Student: The target is the antibiotic biosynthesis monooxygenase of Pseudanabaena sp. PCC 7367, or possibly one domain of it: MMTDLRYYAFATISVKPEFFADAKQAILAILPQTLAEEGCEMFTLHTDYDGVDYDEAEPILYLYEIFADEAAFNFHHAQAYTKQVFEKYKTWLAGEVIIKRLKRLPPEI

The starting design is a 63-residue minibinder: SNEIIEELSKIIEDIKKIMASLAAIYFDLGPEGRARVKSELMAYQGIINRIEEIQEEIRRAAQ

Co-folded model of the target and the binder:
């Protein structure tokens, strides 16, 4: 039985309403270089199905990420383009990015 | 200021534009198409990395 070394991550990004478009664009701007990382297997940005409600105090961006292993996850976070997003986010977010590492549950035979 | 470093930066920006176009269609492709696009993205990033190494070498030589 092969051990699954993949790093599965789900990020929740609560954004100040006036900066939501900026926060979205900053992640989309690093998507080409992120997908170019050898160890990046999935990196997808989402929002609520019904879209952003600007009457809501904290609109949310969701990221689903899969990296080949923990080293690949750390490589992504060490990149200058990733660090620059986190620097901008200090001003734009309503709180810290919440990243939860997930375990894949394979189907049973 | 070194005109060569500036020209190399313009080339890097052009390469990034190509990569952005590839990334824009990535999730619309099937598995084989995604593998191809990822291979191209990795190749373009490799070129950027090489150009940045050259820029640093030029900066050091100017000391």
């Amino acid at each position: 039985m092969m051990t699954d070394l993949r790093y599965y991550a789900f990020a929740t990004i609560s954004v100040k309403p006036e900066f939501f478009a900026d926060a979205k664009q900053a992640i989309l701007a690093i998507l080409p270089q992120t997908l170019a990382e050898e160890g990046c297997e999935m990196f997808t940005l989402h929002t609520d199905y019904d879209g952003v409600d600007y009457d809501e105090a904290e609109p949310i961006l969701y990221l689903y990420e899969i990296f080949a292993d923990e080293a690949a996850f750390n490589f992504h976070h060490a990149q200058a383009y990733t660090k620059q997003v986190f620097e901008k986010y200090k001003t734009w977010l309503a709180g810290e990015v919440i990243i939860k590492r997930l375990k894949r549950l394979p189907p049973e035979i | 200021s070194n005109e060569i470093i500036e020209e190399l930066s313009k080339i890097i920006e052009d390469i990034k534009k190509i990569m952005a176009s590839l990334a824009a269609i990535y999730f619309d492709l099937g598995p084989e198409g995604r593998a191809r696009v990822k291979s191209e993205l990795m190749a373009y990033q490799g070129i950027i990395n090489r150009i940045e190494e050259i820029q640093e070498e030029i900066r050091r030589a100017a000391q």

How does it sit?

Tutor: Structures and binding effects here are all computed, not measured. Two binder helices lie against the target. On helix 1, M19 meets target P32 and Q33, A23 meets P32, Y26 rests on L35, and F27 reaches target L31, L35, M42 and T44.

On helix 2, K38 hydrogen-bonds to the backbone of target L35, E37 and C40. Binder L41 lies against target L35 and A36, and binder M42 against target A36 and E38. Q45 touches target A36 and hydrogen-bonds to Q33.

Student: Does predicted binding get worse or better with K38A/L41I?

Tutor: Far worse, most likely. No reliable pose emerges. Alanine cannot make lysine's hydrogen bonds to the target backbone, and isoleucine branches closer to the helix than leucine, which may alter the fit against target L35 and A36. This trial cannot separate the two effects.

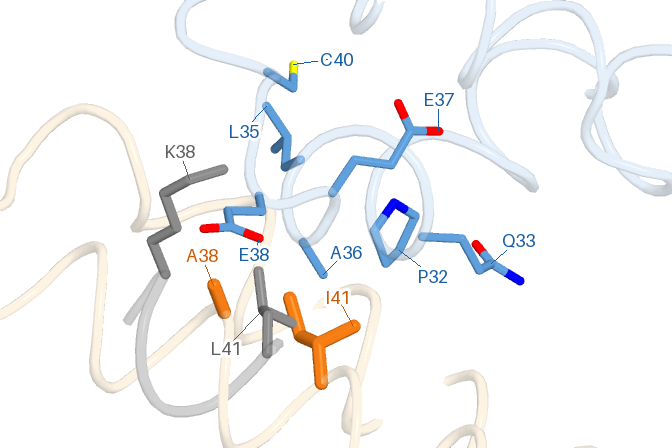
K38A/L41I near target L35, A36, E37 and C40, with old side chains gray, new ones orange and target residues blue. Here and below, any dashes link polar atoms that lie close in one sampled model; the text follows the consensus of the predictions, so the two can differ.

Student: Weaker or stronger in the prediction: the binder with K16L?

Tutor: Stronger. On helix 1, lysine only grazes target Q33, whereas leucine settles against it. A compact nonpolar side chain probably covers the carbon portion of that glutamine better than a flexible, charged one. This becomes the working design, the baseline for comparison.

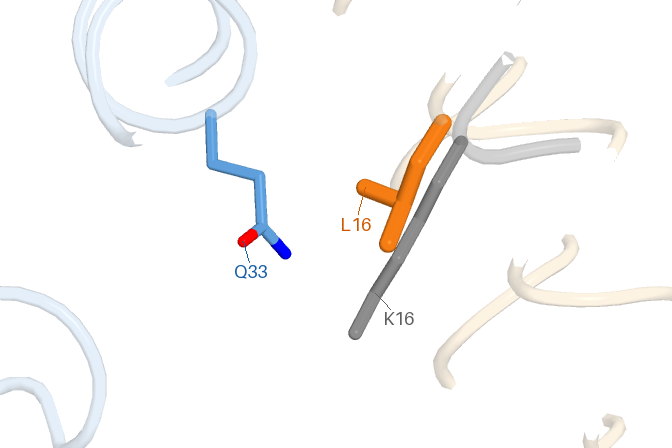
K16L beside target Q33.

Student: Is modelled binding better after F27H/A62Q, or not?

Tutor: Better, yes, and both mutations carry forward. In the working design, F27 touches target L31, L35 and T44. Histidine gives up L31, adds target M42 and F43, and hydrogen-bonds to the F43 backbone. Binder Y26 also gains a bond to the target E41 backbone.

Histidine keeps a flat ring while adding nitrogens that can pair with a strand's backbone. Position 62, at the end of helix 2, makes no lasting contact either way, so H27 is the likelier cause, though it is not tested alone.

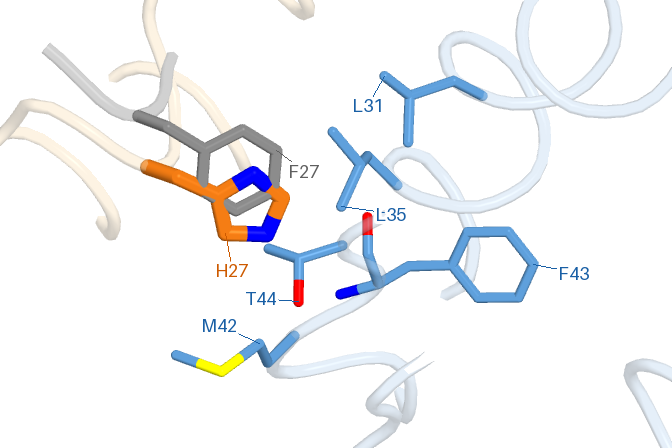
F27H among target L31, L35, M42, F43 and T44.

Student: Judge S21P/A43E: does predicted binding drop?

Tutor: No, it climbs, and both join the working design. Neither position holds a steady target contact before or after. Elsewhere, binder Q45 picks up contact with target A36, while M19 loses Q33. Proline might adjust the shape of helix 1, but the contacts do not really explain the gain.

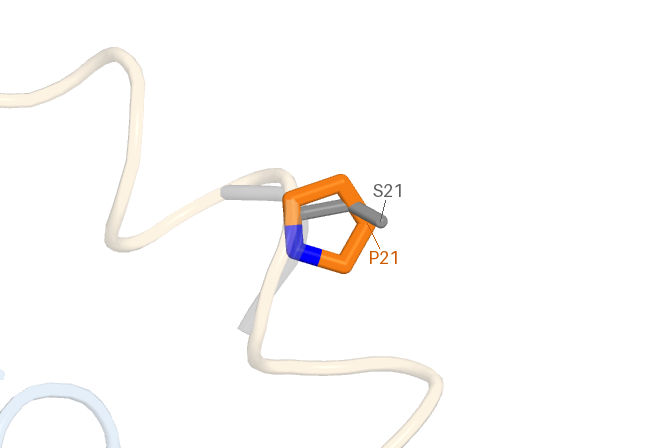
S21P, with no target residue close enough to draw.

Student: Is K38L/L41I bad news for modelled binding?

Tutor: Yes, very bad news. The binder has no dependable pose. Leucine supplies more bulk than alanine, but nothing to donate to the backbone oxygens of target L35, E37 and C40. That is a plausible cause, although L41I again confounds it.

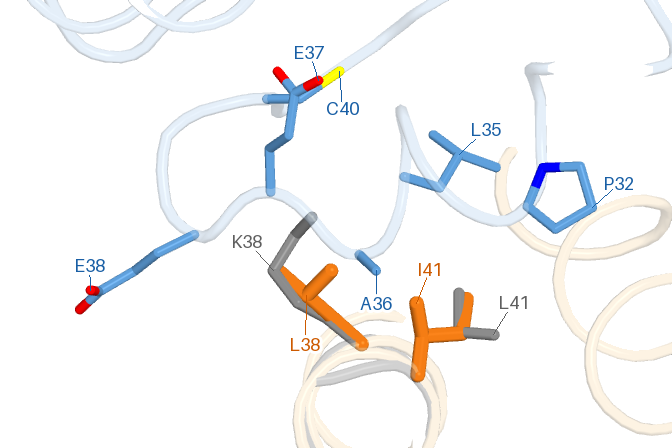
K38L/L41I overlaid on the earlier design's pose, near target L35, A36, E37 and C40.

Student: Does K38M/Q45V tend to improve or spoil predicted binding?

Tutor: It tends to spoil it badly, and the pose is again uncertain. Methionine approaches lysine's length but lacks its charged tip, while valine cannot make glutamine's hydrogen bond to target Q33. Either loss could matter.

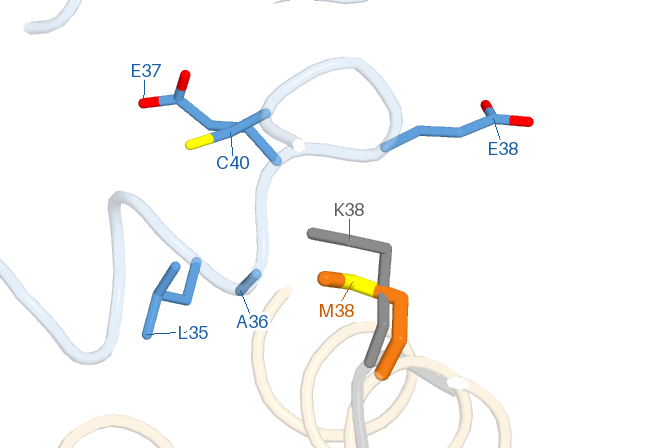
K38M overlaid on the earlier design's pose, near target L35, E37 and C40.

Student: Does computed binding get worse or better with L16M/A23V?

Tutor: Much worse, most likely. Binder residue 16 shifts from target Q33 to P32. V23 keeps alanine's contacts with target L31 and P32 and adds L35, but binder Q45 loses its bond to Q33. The branched valine may wedge the helices apart, though methionine could share the blame.

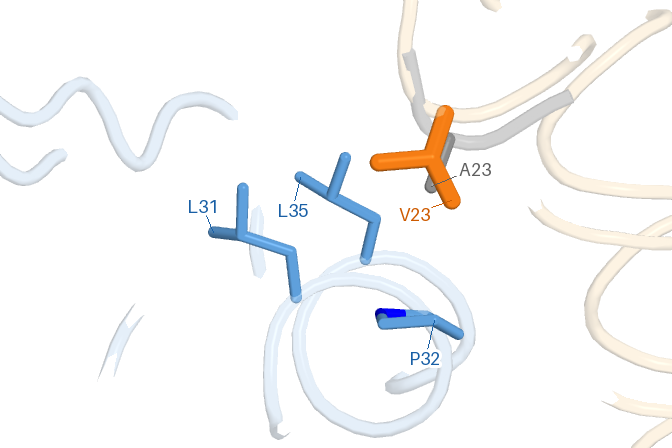
A23V against target L31, P32 and L35.

Student: Weaker or stronger, as modelled: the binder with L16E/A20F?

Tutor: Weaker. On helix 1, F20 leans on target P32, which alanine only brushes, but E16 nearly lets go of Q33. Binder Y26 stops packing against target E41, and Q45 loses its bond to Q33. The added ring apparently cannot offset these losses, and it may contribute to them.

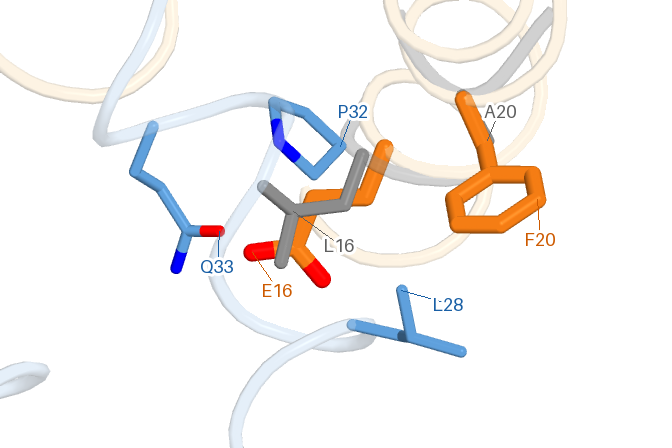
L16E/A20F near target L28, P32 and Q33.

Student: Is predicted binding better after A20S, or not?

Tutor: Not better; about unchanged, so the working design stays. Serine, like alanine, just skims target P32. A small hydroxyl at this edge seems to cost little and add little.

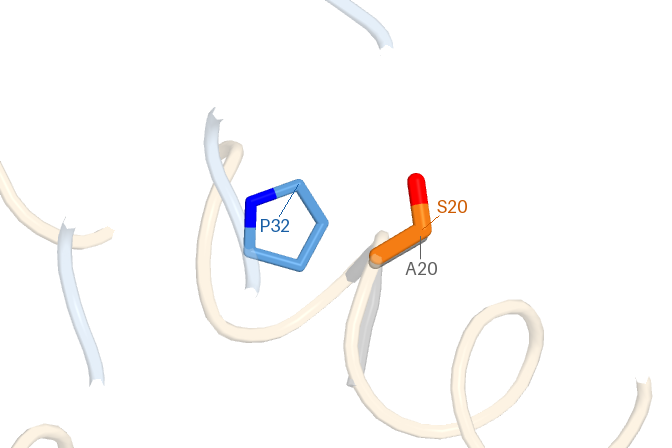
A20S beside target P32.

Student: Judge K38A by itself: does computed binding drop?

Tutor: Yes, it drops steeply. The bonds to the backbone of target L35, E37 and C40 disappear, leaving a faint touch on L35. Lysine's positive tip probably caps the end of the target helix, where backbone oxygens lack their usual helical partners. Losing it could account for the earlier K38 results without any harm from the accompanying mutations.

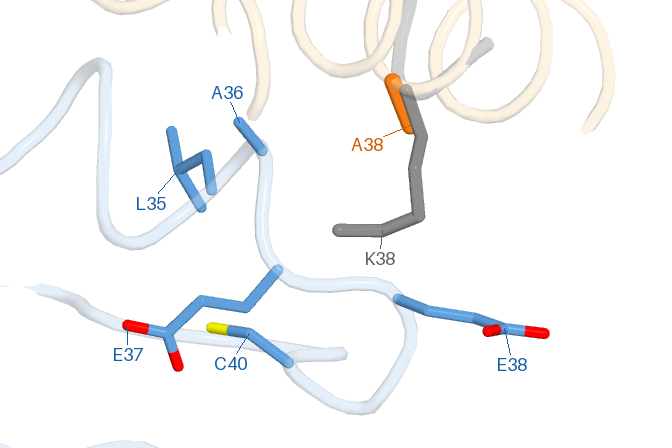
K38A facing target L35, E37 and C40.

Student: Is L16M/Y26F bad news for predicted binding?

Tutor: Yes, it's bad news. M16 keeps target Q33 and adds P32. F26 still rests on target L35, but loses both the packing against E41 and the bond to its backbone. Phenylalanine is tyrosine without the hydroxyl, so that group is the natural suspect, although L16M is present too.

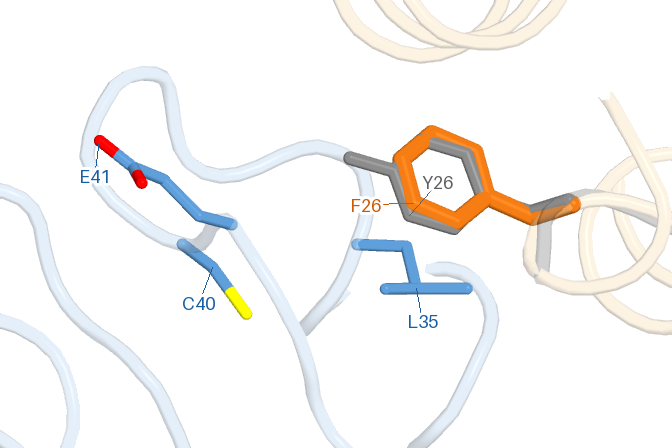
Y26F near target L35, C40 and E41.

Student: Does L16W/M42I tend to improve or spoil modelled binding?

Tutor: It tends to spoil it severely. Despite its size, W16 scarcely reaches target Q33, and binder Q45 loses its bond there. I42 retains methionine's contacts with target A36 and E38. The visible damage suggests tryptophan fits poorly, but does not clear isoleucine.

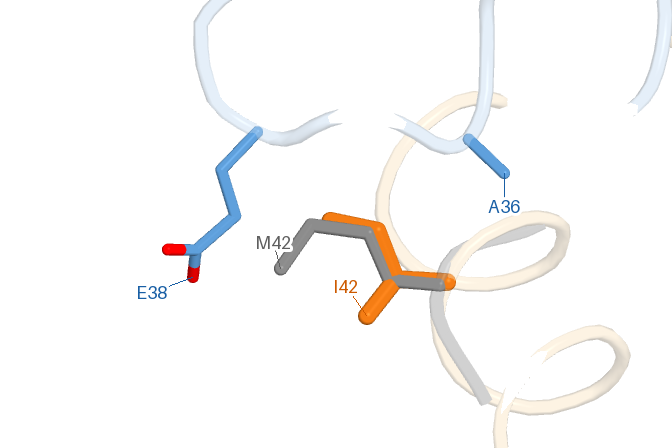
M42I against target A36 and E38.

Student: Does predicted binding get worse or better with Y26L/Q45E?

Tutor: Far worse, most likely. E45 still bonds to target Q33 and touches A36, and now packs against Q33 too. L26 keeps target L35 but loses E41 entirely. Binder A23 also loses target L31, and H27 loses packing on L35 and F43. Removing tyrosine may loosen this stretch of helix 1, while glutamate's charge could carry its own cost beside an acidic target loop.

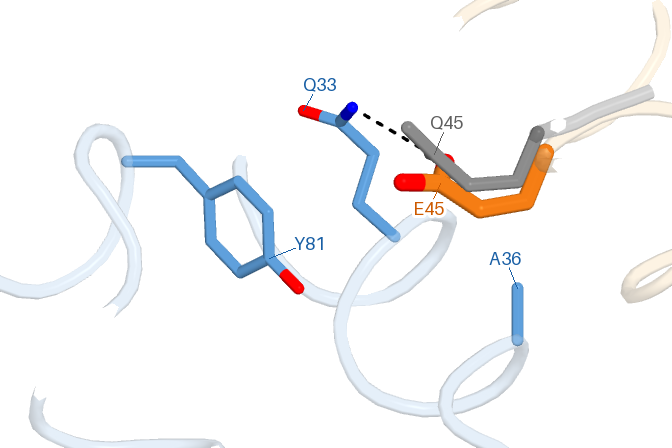
Q45E near target Q33, A36 and Y81.

Student: Weaker or stronger, by prediction: the binder with L16A?

Tutor: Much weaker. Alanine falls short of target Q33, and binder Q45 also loses its bond to that residue. Leucine may help hold Q33 where Q45 can meet it. It cannot be unique in that, since the bond is also present with the original lysine.

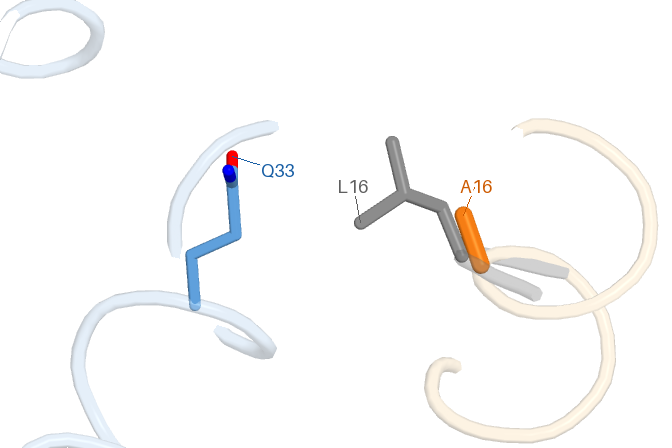
L16A beside target Q33.

Student: Is computed binding better after A23M, or not?

Tutor: No. It's far worse, with no trustworthy pose. Alanine fits closely against target L31 and P32, and methionine probably needs more room than exists there. That reading also fits the variant containing valine.

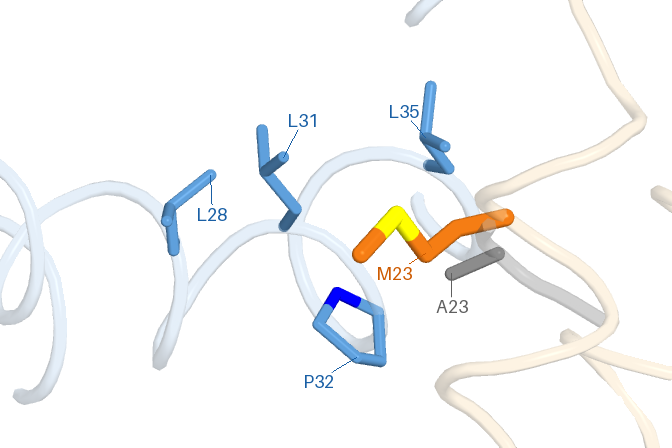
A23M near target L28, L31, P32 and L35.

Student: Judge A20M: does modelled binding drop?

Tutor: No, it holds roughly steady, and the mutation is not kept. Methionine turns alanine's light touch on target P32 into real packing, while binder Y26 loses packing on target E41. Position 20 seems to have room to spare, but filling it brings no predicted gain.

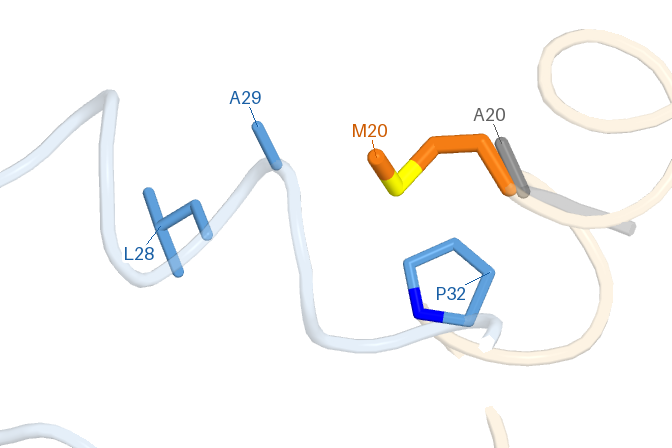
A20M near target L28, A29 and P32.

Student: Is Y26M bad news for computed binding?

Tutor: Yes, it's bad news. Methionine preserves contact with target L35 but neither packs against E41 nor bonds to its backbone, and binder H27 loses packing on target F43. This lone mutation suggests that covering L35 is only part of tyrosine's job.

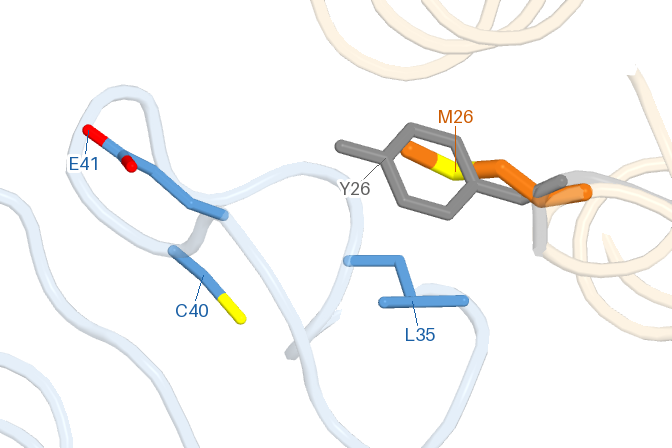
Y26M near target L35, C40 and E41.

Student: Does L16F/Y26E tend to improve or spoil predicted binding?

Tutor: It tends to spoil it greatly. F16 keeps target Q33 and adds P32, but E26 retains only L35. Binder H27 loses target L35, M42 and its bond to the F43 backbone. Glutamate is shorter than tyrosine, cannot donate a hydrogen bond when charged, and may be repelled by target E41. Phenylalanine's share is unresolved.

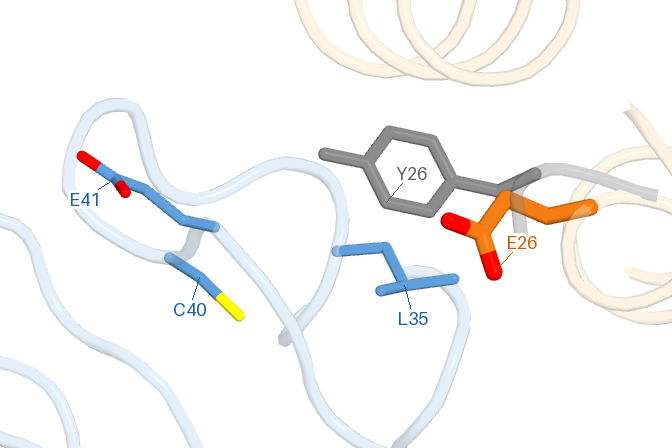
Y26E near target L35, C40 and E41.

Student: Which design comes out best overall?

Tutor: The one carrying K16L/S21P/F27H/A43E/A62Q. It has a confidently modelled interface and is predicted to bind far better than the start. Its sequence is: SNEIIEELSKIIEDILKIMAPLAAIYHDLGPEGRARVKSELMEYQGIINRIEEIQEEIRRAQQ

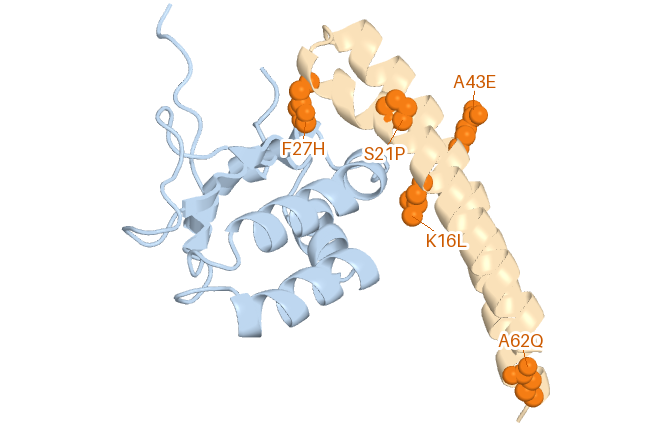
The whole final complex, with the target pale blue, the binder pale orange and side chains that differ from the start as orange spheres.

Student: So what does this target want from a binder?

Tutor: The predictions favor nonpolar cover along the target helix from L31 to A36, together with hydrogen bonds to the backbone just beyond it. On the binder, that means lysine at 38 for target L35, E37 and C40, tyrosine at 26 for E41, and probably histidine at 27 for F43. They also favor a medium nonpolar side chain, leucine, at 16 against target Q33, and a small alanine at 23.

Binder M19, L41, M42 and Q45 complete the interface, though none is changed alone. Position 20 tolerates serine or methionine, while P21, E43 and Q62 have no clear individual role.

The predictions argue against removing the hydrogen-bond donors at 26 and 38, enlarging 23, or trimming 16 to alanine. Extra packing elsewhere makes up for none of those changes wherever it accompanies them.